User: A tryptophan sits in a loop between a helix and a strand of EACC1, an effector-associated constant component from an unclassified Streptomyces. How does this 90-residue minibinder meet that site?

Target sequence, possibly a single domain: MEIRFELLGSATDERDEDVESLHAWLAGDEGLRGQIRIEGVKKESPAGAMGSSIEVVLAVIGVSGALAQLPPLYAAWLTGRRRGRSARLTLNGLTPGQVERVLGALGPEATWQADLTGTQLTLTGLTAGQVTRVLAALPDPGQEHAGESGDA

Starting binder: SLNLLDMALKMESKEELEKEVKKQVDKIPPGASEKSKKRITKLLLQPIKNQAQNYVKERIEKGKMSRKELEKFVDKFDIDEMLDYYDSQQ

The two are predicted to dock like this:
């Protein structure tokens, strides 16, 4: 499972600094170490496009339950930002249940767009709150219902 | 790359749009149930209605939408309220 995080808008030093800040924030978290690999990747622009975008790539290398740590870490990172930026998330290797939960978490708002190709879901135009809801929808519900032992 | 709204604007009918979205959902591996595919299809279509309403509203305000064109969009996207909006702008 892989998550690619991009910030949208004009290619400015501030946008790229925000992406690098998120990368440093997540890469520095001890709770993610050994569970989610965090890389900052300079994205090659399409033919004829100006400059390069920087993206954060998160790859699950341990247990997928570690994804549950992402929403509070992202929220904590947001408290240091002057303003929210529109985001793009590219989610690779999704199960059908994850696709359903992610789309259900976003609701019918008019500002985001989806492109679904196989197990890849690209979500463009997300607010910070929508990113948080998407990240919260990735863990399997069984992890949140682990206390439901089935002894009833 | 094309978004779902751009694709939806090119479709001739609601049925064609739903078929195209279902075709994308059928590419989801592995082992998605038909119930899950139907729900994902519905969830992909939900934001398209609101996006189409905003698109149409802007074109009405700019005087770039005929009533005949609007009626096609209303049928395709279930945005009947835009008929009343169009009449209020005339």
């Amino acid at each position: 499972m892989e998550i690619r995080f991009e910030l949208l808008g004009s290619a400015t030093d501030e946008r790229d600094e925000d992406v690098e800040s998120l990368h440093a924030w997540l890469a520095g978290d001890e709770g993610l170490r050994g569970q989610i690999r965090i890389e900052g990747v300079k994205k090659e622009s399409p033919a004829g496009a100006m400059g390069s975008s920087i993206e954060v790539v998160l790859a699950v290398i341990g247990v997928s339950g570690a994804l549950a740590q992402l929403p509070p870490l992202y929220a904590a990172w947001l408290t240091g930002r002057r303003r929210g930026r529109s985001a793009r998330l590219t989610l690779n290797g999704l199960t059908p249940g994850q696709v359903e939960r992610v789309l259900g978490a976003l609701g019918p708002e008019a500002t985001w767009q989806a492109d679904l190709t196989g197990t890849q879901l690209t979500l463009t135009g997300l607010t910070a709150g929508q990113v948080t809801r998407v990240l919260a929808a990735l863990p399997d519900p069984g992890q949140e219902h682990a206390g439901e032992s089935g002894d009833a | 790359s094309l978004n779902l709204l751009d694709m939806a604007l090119k479709m001739e009918s609601k049925e064609e749009l739903e078929k195209e979205v279902k075709k994308q959902v059928d590419k989801i591996p592995p082992g998605a149930s038909e119930k899950s595919k139907k729900r994902i299809t519905k969830l992909l279509l939900q934001p398209i209605k609101n996006q189409a309403q905003n698109y149409v509203k802007e074109r009405i305000e700019k005087g770039k939408m005929s009533r005949k064109e609007l009626e096609k969009f209303v049928d395709k996207f279930d945005i009947d309220e835009m008929l009343d909006y169009y009449d209020s702008q005339q």

Expert: Mostly through its third helix, which runs along the target's helix from P96 to G104 and reaches that tryptophan, W112. All structures and binding effects here are computed, not measured. Each candidate is compared with the parent sequence, the best design up to that point.

User: The first candidate makes the substitutions L2M and P29L in binder loops. L2 grazes the target's D115, and P29 rests on its T119. What happens?

Expert: The pair is predicted to be beneficial, and both carry forward. M2 only brushes D115 and T117, while L29 lies against the target's P96 and V99. Leucine plausibly suits that nonpolar patch, though neither substitution is tested alone.

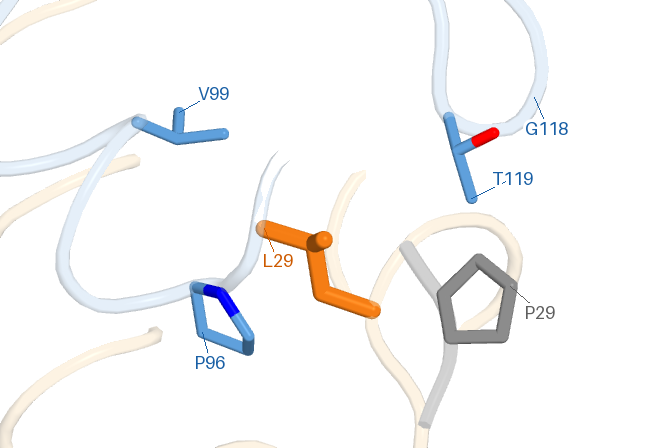
P29L near target P96, V99, G118 and T119, with the old side chain gray, the new one orange and target residues blue. The close-ups each come from a single predicted structure, whose polar contacts are dashed; the text counts only contacts that most of the models share.

User: What about I40K, L43K and N54H, all in helix 3? I40 contacts the target's V99 and E100, L43 covers L103 and G104, and N54 just reaches Q113.

Expert: This candidate underperforms in silico and is set aside. The binder docks differently: both lysines form salt bridges with the target's D29, K40 hydrogen-bonds to Q69, K43 lies against W25 and L73, and H54 skims R82. Charges probably fit poorly on the original hydrophobic surface.

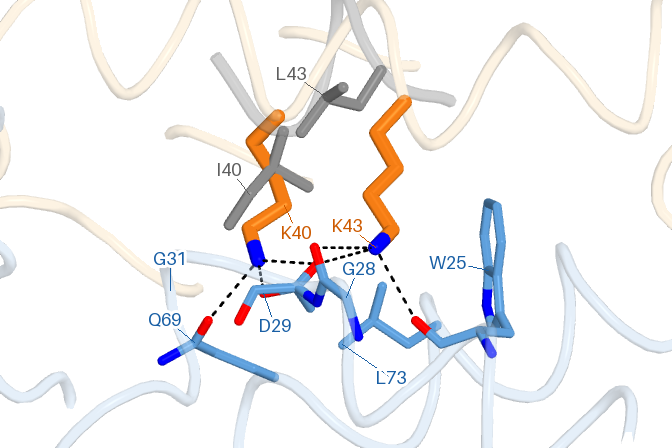
L43K and I40K, with the old binder laid onto the new pose, near target W25, D29, Q69 and L73.

User: And L44I with Q51L, in the same helix? L44 touches the target's L103, while Q51 meets Q113 and hydrogen-bonds to the backbone of A114.

Expert: Together they are predicted to diminish binding sharply, so the parent sequence stays. No reliable docking emerges. Isoleucine branches closer to the backbone and may fit L103 badly, while leucine cannot make glutamine's hydrogen bond. Either could matter.

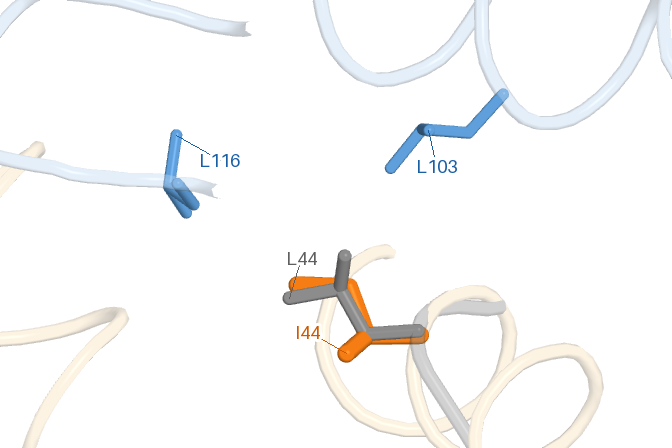
L44I beside target L103 and L116.

User: Suppose Q51L comes with S36R and S88K instead. S36, in helix 3, hydrogen-bonds to the target's E100, and S88, in helix 5, has no lasting contact.

Expert: That combination outperforms in silico and becomes the parent sequence. R36 stretches over the target's P96 and G97 and forms salt bridges with E100, E148 and D151. L51 still touches Q113, and K88 stays clear of the target. A long cation among acidic residues is a plausible source of the gain, but it is not isolated. Since Q51L is tolerated here, L44I looks the likelier cause of the previous loss.

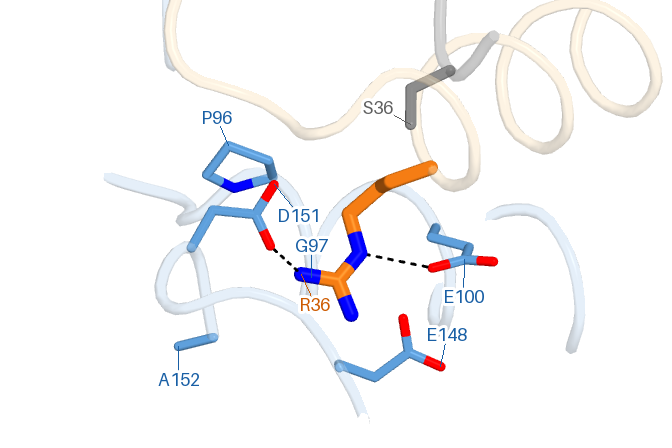
S36R with target P96, G97, E100, E148 and D151.

User: How do I40E and Q46M fare? In helix 3, I40 sits against the target's V99 and E100, and Q46 now touches W112.

Expert: They are predicted to be strongly deleterious and are dropped. With the binder's placement uncertain, new contacts cannot be read. Glutamate would face both a nonpolar valine and the like charge of E100, though Q46M may contribute.

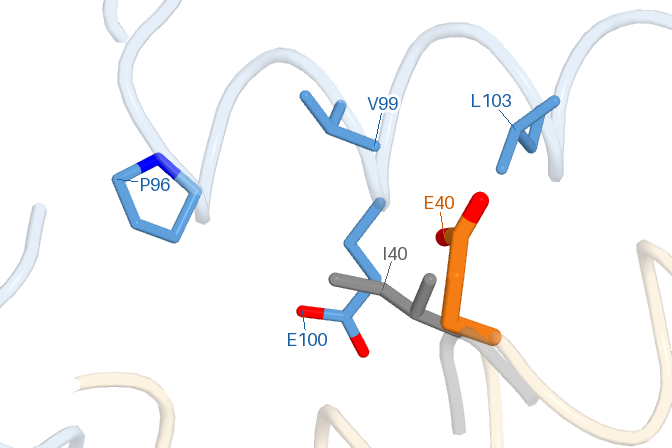
I40E laid onto the earlier pose, near target P96, V99, E100 and L103.

User: What does L29D do alone? That loop leucine currently only skims the target's P96, L116 and G118.

Expert: It underperforms badly in silico, with no dependable complex, so L29 stays. Even lightly engaged, the position faces nonpolar groups, which probably cannot compensate an aspartate for the water it loses.

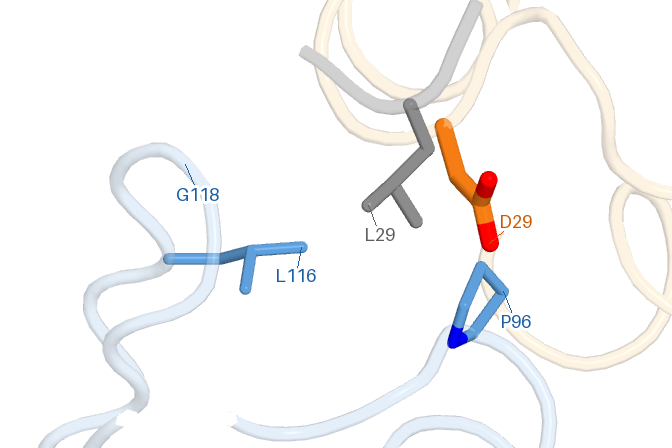
L29D laid onto the earlier pose, near target P96, L116 and G118.

User: Take I40V, L43Y and L44W. These helix 3 residues together cover the target's V99, E100, L103 and G104.

Expert: A large loss of binding is predicted, and the parent sequence is kept. The docking becomes unresolved. The aromatic rings may be too bulky against the target's helix, and valine may leave a gap, but the effects cannot be separated.

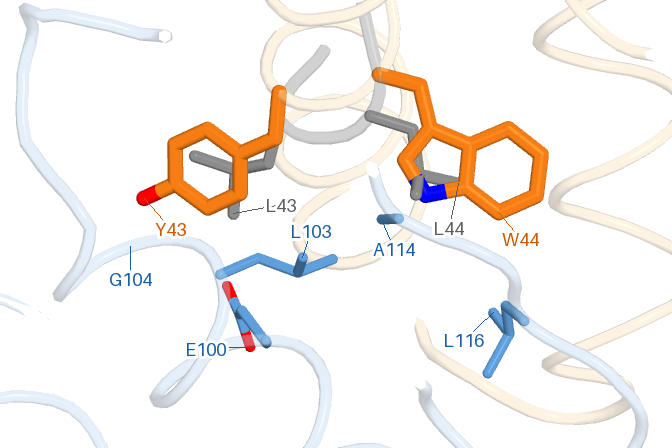
L43Y and L44W laid onto the earlier pose, near target E100, L103, G104, A114 and L116.

User: And just L43T, at the helix 3 position over the target's L103 and G104?

Expert: By itself it is predicted to be strongly deleterious, leaving no trustworthy arrangement, so L43 remains. Glycine has no side chain, and leucine likely fills the space above G104. Threonine is shorter, more polar and less comfortable in a helix. A need for nonpolar character at about leucine's size would also fit the lysine and tyrosine candidates.

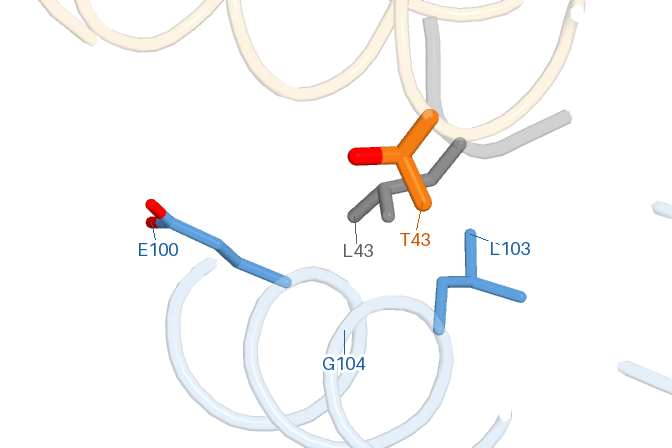
L43T facing target E100, L103 and G104.

User: K35, in helix 3, makes no consistent contact with the target. What comes of K35I?

Expert: It underperforms in silico and is not kept. I35 makes no consistent contact either. Elsewhere, the binder's Q46 gains the target's P108, and R36 loses some packing on E100. These shifts do not clearly explain the result, though removing a positive charge near an acidic region might.

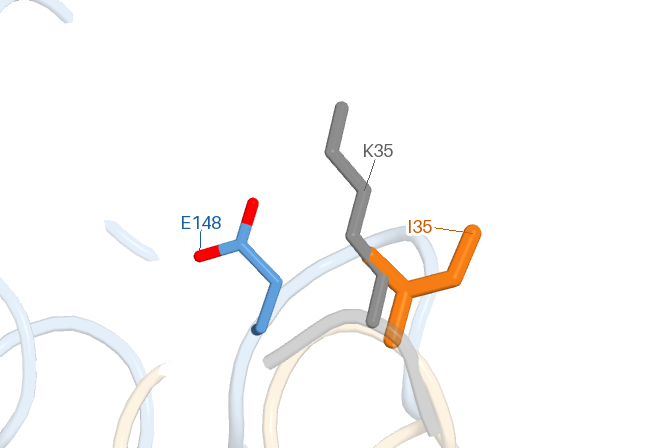
K35I with target E148.

User: What about I28F, in helix 2? The isoleucine rests against the target's L116 and G118.

Expert: This substitution is predicted to boost binding and joins the parent sequence. F28 contacts the target's V99, L116, T119, Q120 and L121, so the larger ring appears to fill a partly hydrophobic recess between helix and strands. The binder's L29 also regains V99, and N50 hydrogen-bonds to the backbone of the target's P108.

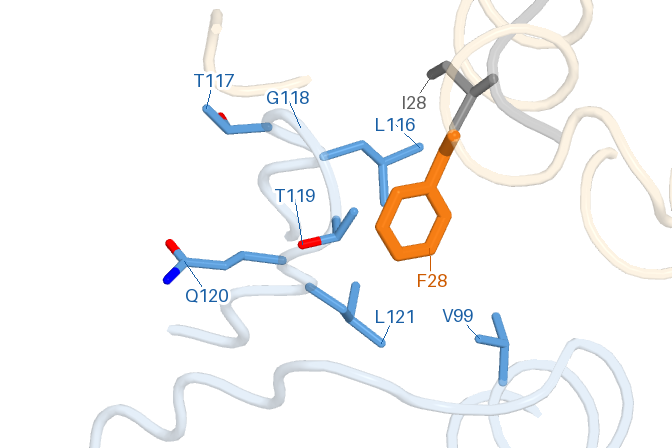
I28F among target V99, L116, T119, Q120 and L121.

User: R39, in helix 3, lies against the target's E100 and forms a salt bridge with it. How does R39Q compare?

Expert: Predicted binding falls steeply, and no credible complex emerges, so R39 is retained. Glutamine can hydrogen-bond but is shorter and uncharged. The salt bridge seems important even with the binder's R36 also pairing with E100.

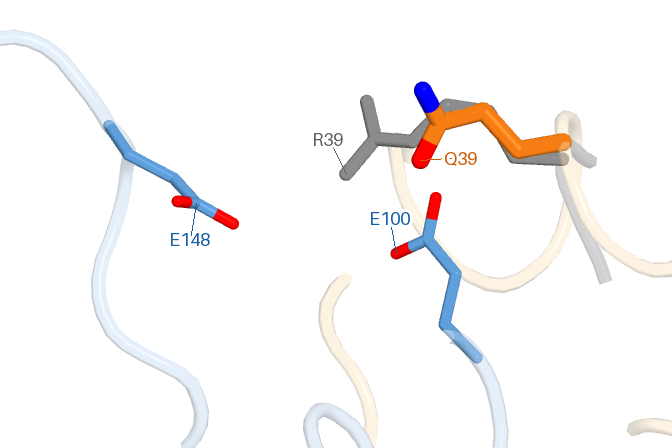
R39Q laid onto the earlier pose, near target E100 and E148.

User: Consider N3V, A32H and R36F. The loop residues N3 and A32 touch the target's Q113 and P96, respectively. R36 covers P96 and G97 and pairs with E100 and D151.

Expert: The set underperforms severely in silico and is discarded, its docking left in doubt. Phenylalanine cannot make arginine's salt bridges, and histidine may crowd P96 where alanine fits. No single substitution can be blamed.

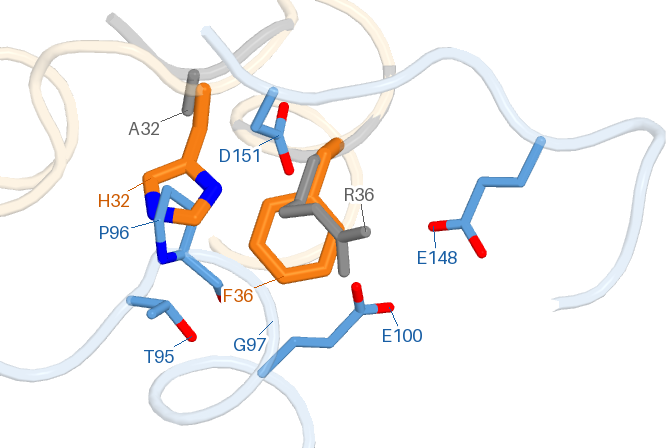
R36F and A32H laid onto the earlier pose, near target P96, G97, E100 and D151.

User: And L29R, with that loop leucine now against the target's P96 and V99?

Expert: It is predicted to be highly deleterious, with no convincing placement, and leucine stays. Both charges have now fared poorly here, which suggests that this patch calls for a nonpolar partner despite the target's overall acidity.

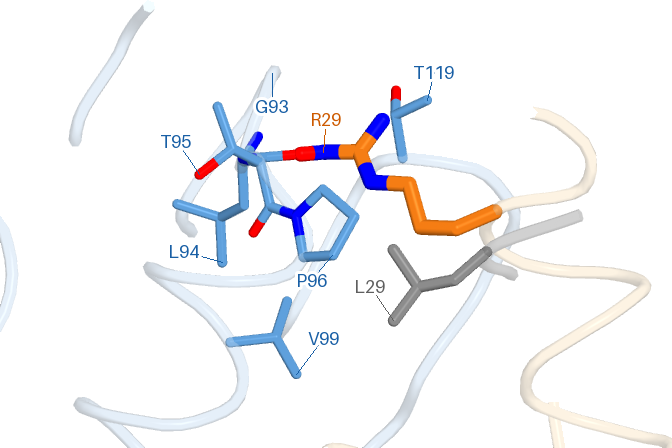
L29R near target T95, P96, V99 and T119.

User: What happens with F28Y and I40F? F28 occupies the recess by the target's V99, L116 and L121, and I40 meets V99 and E100.

Expert: The pair is predicted to diminish binding greatly and is not adopted. The complex is too uncertain to inspect. Tyrosine might bury a hydroxyl without a partner, and phenylalanine might overfill position 40. Every candidate replacing I40 has underperformed, but each carried other substitutions.

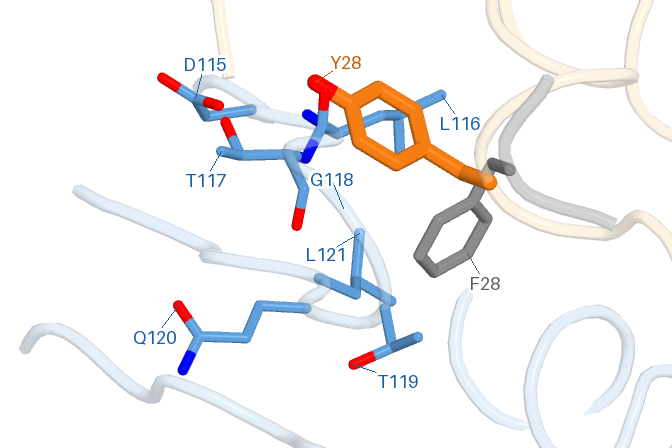
F28Y laid onto the earlier pose, near target L116, G118, T119, Q120 and L121.

User: P47, within helix 3, rests on the target's W112. What does P47Q do?

Expert: It outperforms by a wide margin in silico and is carried forward. Q47 still lies against W112, hydrogen-bonds to it, and bonds to the target backbone at E109 and W112. The backbones of the binder's L4 and L5 also gain hydrogen bonds to the target's Q113. Glutamine's amide likely satisfies exposed polar groups that proline cannot, and removing proline may steady the helix.

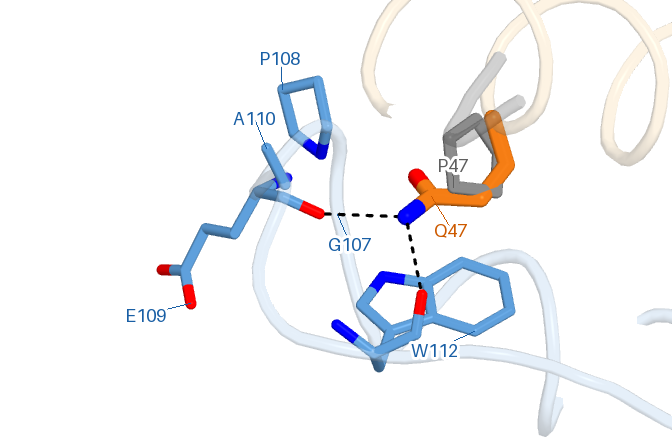
P47Q beside target P108, E109, A110 and W112.

User: Which design is best overall?

Expert: That one, combining L2M, I28F, P29L, S36R, P47Q, Q51L and S88K. It far outperforms the starting binder in silico, and its interface is predicted with confidence.

Final binder: SMNLLDMALKMESKEELEKEVKKQVDKFLPGASEKRKKRITKLLLQQIKNLAQNYVKERIEKGKMSRKELEKFVDKFDIDEMLDYYDKQQ

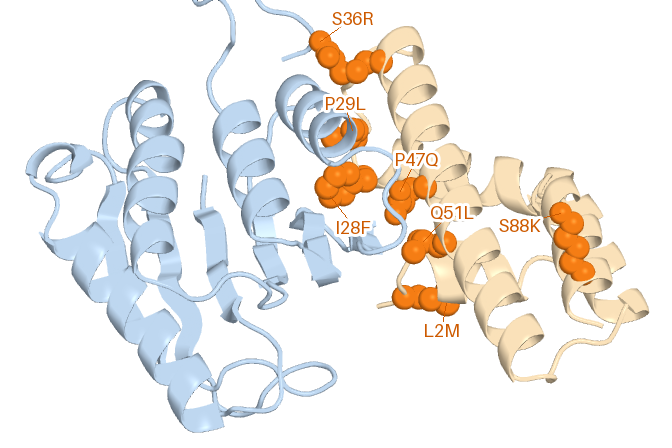
The final complex, with the target pale blue, the binder pale orange and side chains that differ from the start as orange spheres.

User: So what does this target want from a binder?

Expert: The predictions favor a hydrophobic center with matched polar edges. On the binder, that means phenylalanine at 28 in the recess by the target's L116 and L121, leucine at 29 against P96 and V99, and aliphatic I40, L43 and L44 along the target's helix. At one edge, arginines at 36 and 39 meet the target's E100, with R36 also reaching D151. At the other, glutamine at 47 bonds with the W112 loop.

The predictions disfavor charge at 29, threonine at 43, proline at 47, and replacing R39 with glutamine or K35 with isoleucine. Charged or aromatic residues at 40 and 43, and reshaping L44, also look unfavorable, though that evidence comes only from combined substitutions.